# Shaping a minibinder for the Acinetobacter ferric uptake regulation protein

Our target is the Acinetobacter ferric uptake regulation protein: MESNNLEEVVLNILKKAKMRATLPRIHVVQTLIEADKEITAYEIERKVAQKNSKNVYISTIYSSLRALEMAGVIQRFKIGDQQAYYSIKKQNGSIRLYCEECEKTYLLDNDNIEKDILDISKTRNISIKSFSVFIQIKCEECMEKKQN

Our starting binder has 69 residues: GPDDRATIVITIDRDQDPDAVIAGVLELLAEASGEPRPPVLSIEVEYEGDDTRVRITMPLALFLLLMNR

Predicted complex (target, then binder):
């Protein structure tokens, strides 16, 4: 009963993006909605496999990620040699902290930065679709453990 | 720490000028830092579909000056 509601949301998202609702695309979008945060392709694969032990190949997950990103359904972050992170595309910007040691991510308020970034639109006469900030640190929890 | 970094990613329509975005961000950083050439680490422009993404990477200390202005 509840799964039908989520599937209807996913199908509407794909229809709005003018995408065919293939099974891998549905599973990827469902997984990202349920995660409600940025996750890696490996974590997407693992979560999809846990729910659907059959009928989904890893290669179709990666091709689905590319198609969904090109259509603007999801967004991708990759910095340097680290794994790419994926989430449902948000209109508002966000600040994400990433810990190098435990690989946890945290979301922060961005009210001050949002104002500054939007002021660029006025000053430079451009239309900004979205923005994000990614901060790479070692978190206090990991720093405390090392100083043991 | 000294390796801590921040990356600002800005998405615009493909037909818009990424140099305008870059100039705007650099101006903000110059105002926040008091340096006319703020010490960013990298500037990358990526074209994908209907989007252009501008990535500006800097030491975290520089980004915090912007946040704390």

The site centers on a target strand, K129 to Q136, which pairs backbone to backbone with the binder's first strand. Beside it, the target offers a hydrophobic surface of I113, I117, I120, I126, I128, V133 and I135, bordered by charged residues such as D116 and R124.

Every structure and outcome here is a computed estimate, and nothing has been measured. All mutations are in the binder, and we compare each mutant with the current lead, initially the starting design.

## D4S, T7S and V9T

We begin with D to S at position 4, T to S at position 7 and V to T at position 9. Predicted binding is stronger, and this becomes the current lead. Positions 7 and 9 keep their strand pairing with target F134 and S132, while loop position 4 loosens against target I137. These contacts don't explain the gain.

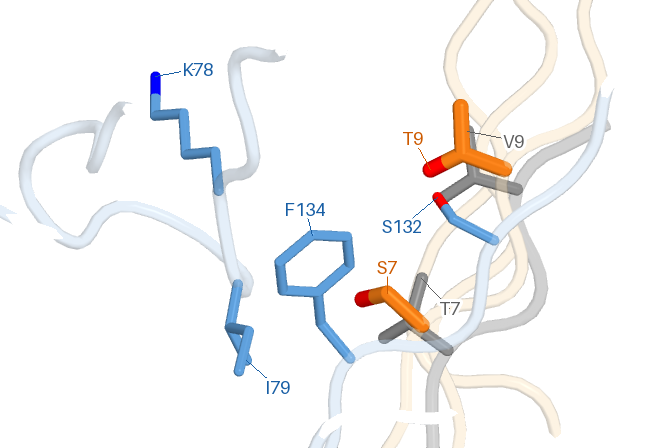
T to S at position 7 and V to T at position 9 near target F134 and S132, with old side chains gray, new ones orange and target residues blue. Dashes in these pictures mark polar contacts in a single prediction; the text counts only contacts that most of the models share.

## R5L, R55K and F63S

Now take R to L at position 5, R to K at position 55 and F to S at position 63. Predicted affinity holds about level, so the current lead stays. Position 5 keeps its backbone bond to target Q136, and position 55 remains unengaged. In the second helix, serine gives up most of phenylalanine's packing against target I113, V133 and I135. Binder A6 now meets I135, perhaps compensating.

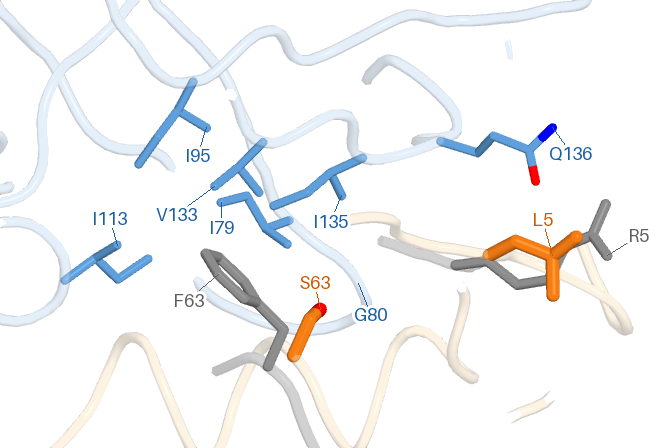
R to L at position 5 and F to S at position 63, with target Q136, I113 and I135.

## R5M and E27I

With R to M at position 5 and E to I at position 27, predicted binding is essentially unchanged, and we keep neither. Methionine adds packing against target I79, while the first helix loses its salt bridge to target R124. The effects may cancel, or both may be small.

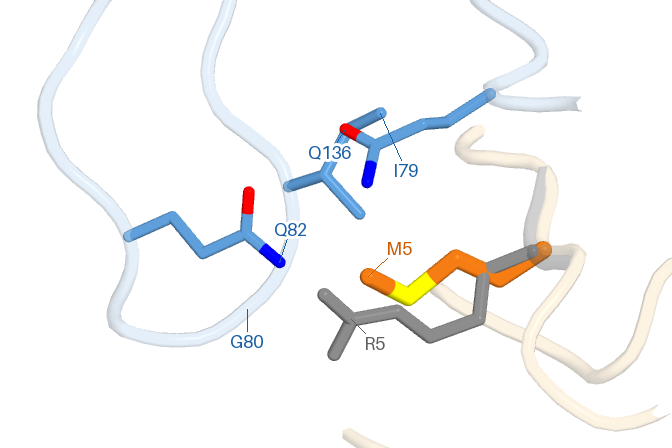
R to M at position 5, near target I79 and Q136.

## I10K, D13L and G49W

Next come I to K at position 10, D to L at position 13 and G to W at position 49. Predicted affinity falls sharply, and the binder cannot be placed reliably. In the current lead, I10 rests against target I117 and I128, D13 pairs with target K129, and loop residue G49 has no stable partner. Burying lysine's charge is one plausible cost.

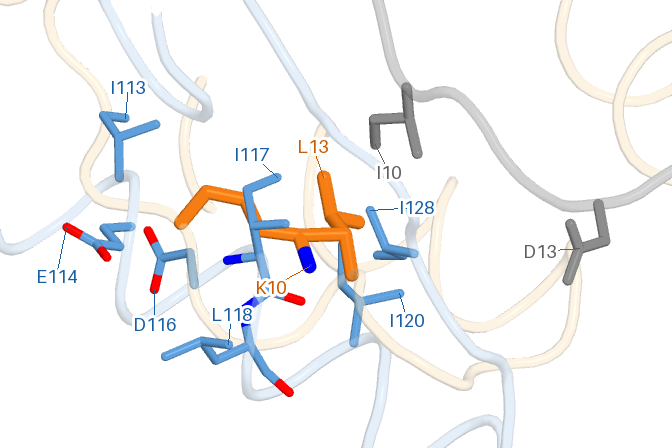
I to K at position 10 and D to L at position 13, overlaid on the earlier pose near target I117 and I128.

## V21A, E27S and E46K

What about V to A at position 21, E to S at position 27 and E to K at position 46? The mutant is comparable by the score, and the current lead stands. The first helix now only grazes target I126 and R124, suggesting some tolerance there. Position 46 has no lasting target contact either way.

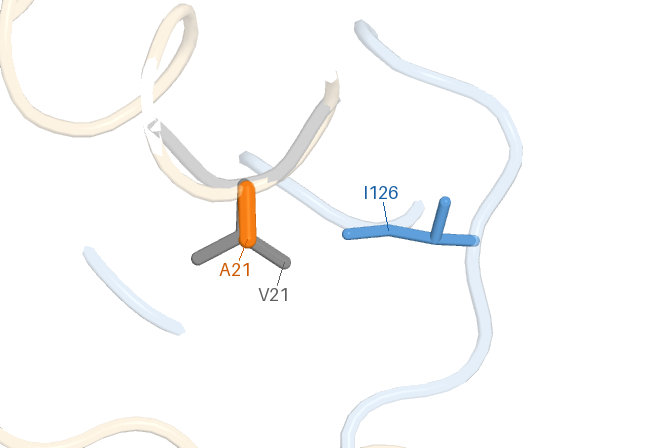
V to A at position 21 beside target I126, with the old binder overlaid on the new pose.

## I8Y and E48D

Changing I to Y at position 8 and E to D at position 48 is computed to be favorable, and both carry forward. On the first strand, isoleucine only brushes the target, whereas tyrosine reaches target I113, I117 and V133. Position 48 remains unengaged, so the ring filling hydrophobic space is the likelier explanation, though it isn't tested alone.

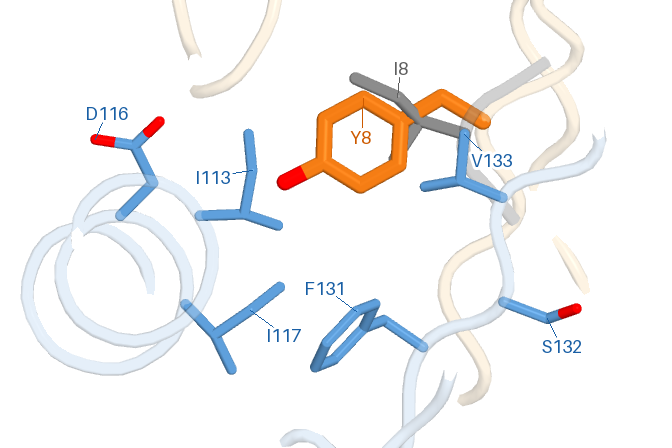
I to Y at position 8 near target I113, I117 and V133, with the old binder overlaid on the new pose.

## I12V and D51A

Now consider I to V at position 12 and D to A at position 51. Predicted affinity rises greatly, making this the current lead. Valine still contacts target I128. On the third strand, position 51 trades a salt bridge with target K129 for packing against target R66 and M70. Binder R5 and S7 also reach target I79, and S7 hydrogen bonds to the backbone of target G80. The smaller side chains may let the binder settle closer.

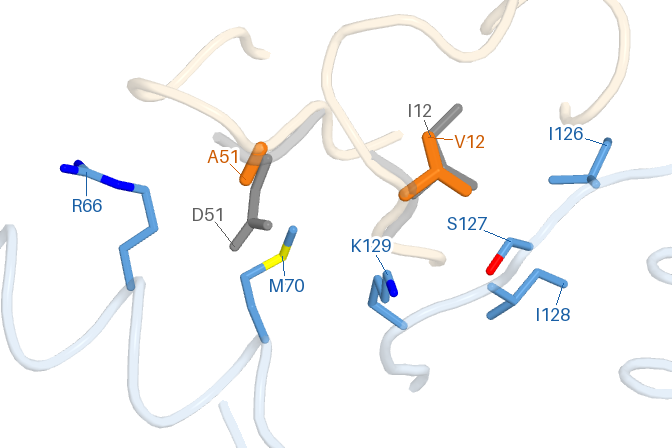
I to V at position 12 and D to A at position 51 near target I128, R66 and M70, with the old binder overlaid on the new pose.

## S4E and S7N

With S to E at position 4 and S to N at position 7, predicted binding is much weaker. Position 4 shifts its hydrogen bond from target E141 to the backbone of K138. Asparagine preserves strand pairing but loses target I79 and G80, suggesting that this loop suits the smaller serine.

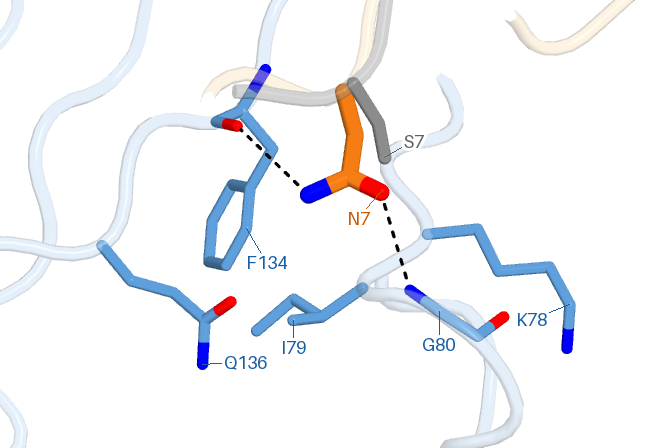
S to N at position 7, beside target I79, G80 and F134.

## T9V and V12I

Suppose we restore two starting residues, T to V at position 9 and V to I at position 12. The result is far inferior by the score. Both keep their own contacts, yet binder R5 and S7 lose their hold on the target's I79 loop. At least one of these positions matters, possibly by setting how the strand sits.

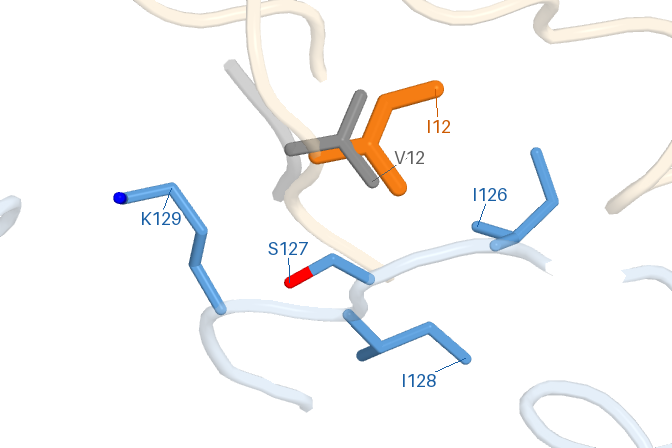
V to I at position 12, near target I126 and I128.

## D50W and M67S

Next, D to W at position 50 and M to S at position 67 are computed to be strongly unfavorable together. Tryptophan lies against target R66 and M70 but forfeits the salt bridge to R66. Serine retains the second helix's backbone bonds to the target while losing methionine's packing against target I95, N110 and I113. Either loss could matter.

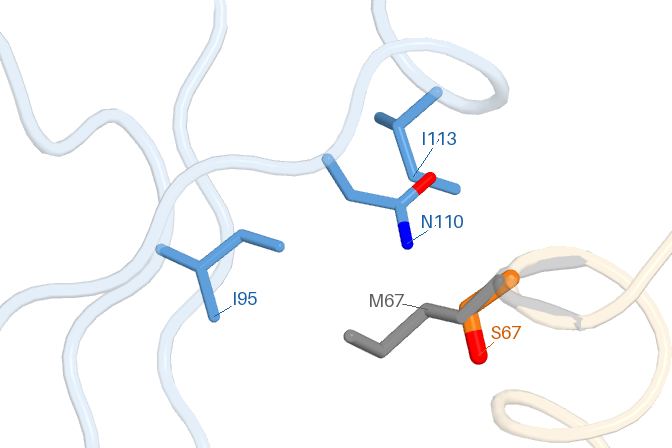
M to S at position 67, with target I95, N110 and I113.

## G1M and R53N

Take G to M at position 1 and R to N at position 53. Predicted affinity falls steeply. The binder's first residue loses its hydrogen bond to target E141. On the third strand, short, neutral asparagine replaces neither arginine's salt bridge to target E69 nor its packing against target R76. Binder S7 also lets go of target I79 and G80.

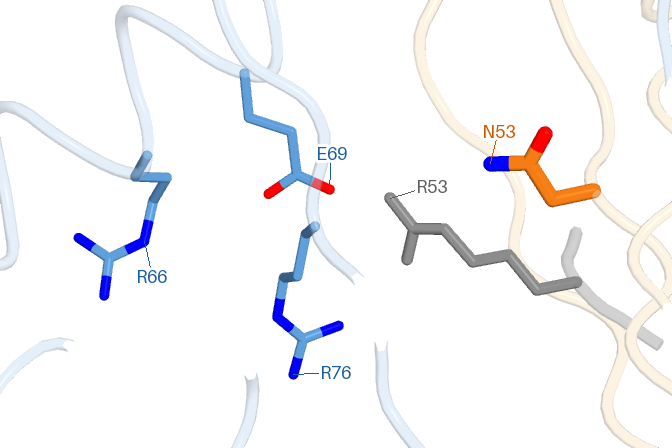
R to N at position 53, near target R66, E69 and R76.

## A20F, E46M and M67P

Here we have A to F at position 20, E to M at position 46 and M to P at position 67. Predicted binding is far weaker, and the binder shifts. Position 20 still meets target I126, but position 46 loses the salt bridge to target R76 that it makes in the current lead. Proline sheds methionine's packing and hydrogen bonds, and may distort the second helix.

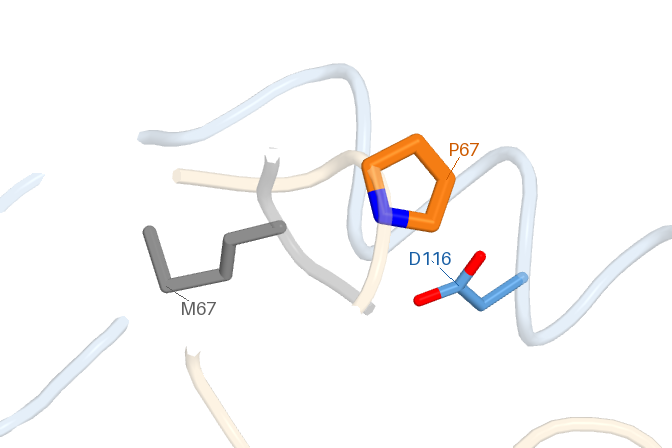
M to P at position 67 near target D116, with the old binder overlaid on the new pose.

## A6V and G49M

The mutant with A to V at position 6 and G to M at position 49 is inferior by the score. Valine gains packing against target I135, and methionine against target R66. The contacts leave the decline unexplained, so extra packing is no guarantee of improvement.

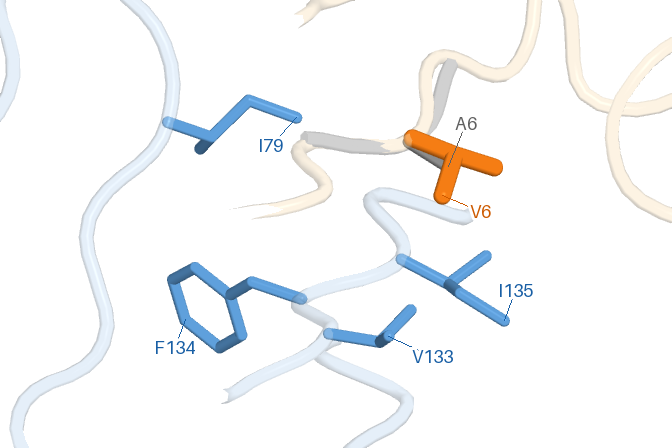
A to V at position 6, beside target V133, F134 and I135.

## L28Y and D48Y

What about L to Y at position 28 and D to Y at position 48? Predicted affinity falls a long way. Y28, on the first helix, stays against target D116 and I120 and adds a hydrogen bond to D116. Y48 meets target M70 but gives up the salt bridge that aspartate now makes with target R66, a plausible cost. Binder T11 also loses its hydrogen bond to target E69.

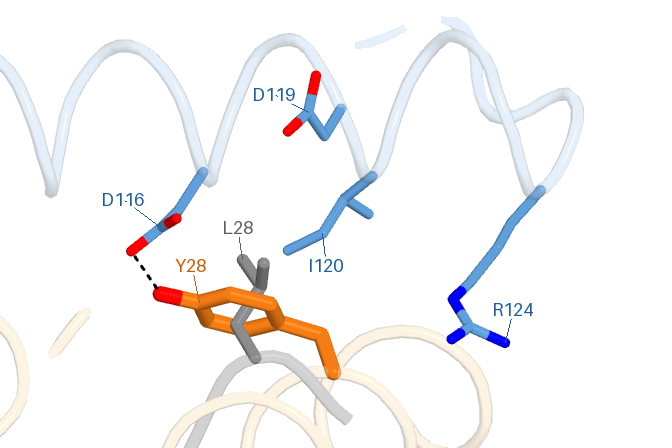
L to Y at position 28, near target D116 and I120.

## I10R and V21F

Changing I to R at position 10 and V to F at position 21 is computed to be highly unfavorable. No dependable pose emerges, so we cannot read new contacts. Again a charge replaces the residue facing target I117 and I128, although phenylalanine might also crowd target I126.

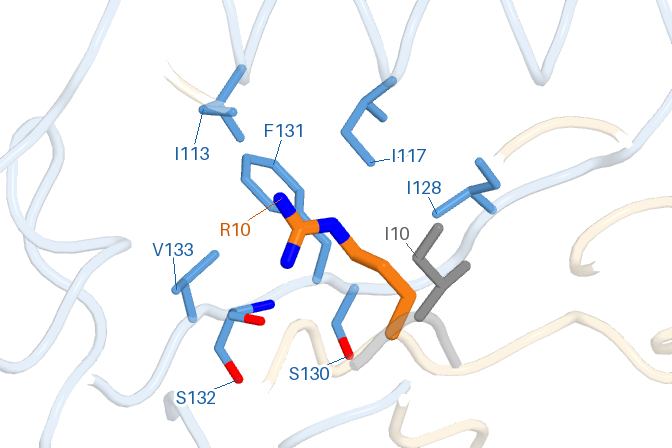
I to R at position 10, overlaid on the earlier pose near target I117 and I128.

## S4K, S7I and A51I

Now take S to K at position 4, S to I at position 7 and A to I at position 51. Predicted binding is much weaker. Lysine loses target I137 and E141, and I7 loses target I79 and G80, as asparagine does. Position 51 keeps its packing, but neighboring D50 loses its salt bridge to target R66. The added bulk may prevent a close fit.

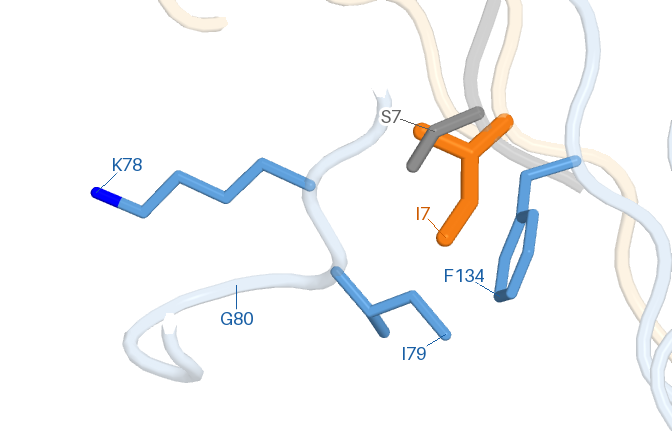
S to I at position 7, beside target I79, G80 and F134.

## What this target wants

Our best design, far superior to the start by the score and with a confidently predicted interface, carries S4, S7, Y8, T9, V12, D48 and A51: GPDSRASYTITVDRDQDPDAVIAGVLELLAEASGEPRPPVLSIEVEYDGDATRVRITMPLALFLLLMNR

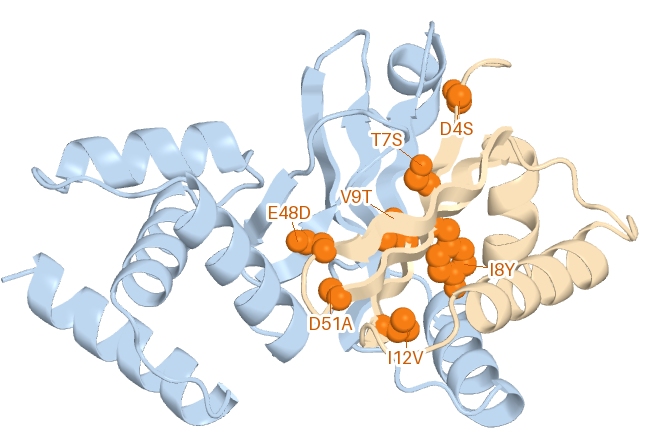
The final complex, with the target pale blue, the binder pale orange and side chains that differ from the start as orange spheres.

So what do the predictions favor? First, a binder strand paired along target K129 to Q136, with an aromatic Y8 and aliphatic I10 and V12 covering target V133, I117 and I128. They favor a small, polar S7 beside the target's I79 loop, and keeping T9 together with V12.

Around that strand, they favor hydrophobic helix residues, with binder L28 against target I120 and binder M67 against target I95 and I113. On the sheet and its turn, they favor a small A51 and complementary charges: binder D48 and D50 for target R66, binder E46 for target R76, and binder R53 for target E69.

Because the mutations come in groups, these individual preferences remain inferences. Binder positions 5, 27 and 63 appear tolerant in an early lead. The predictions argue against positive charge at position 10, bulk at position 7, serine or proline at position 67, and trading those salt bridges for larger hydrophobic side chains.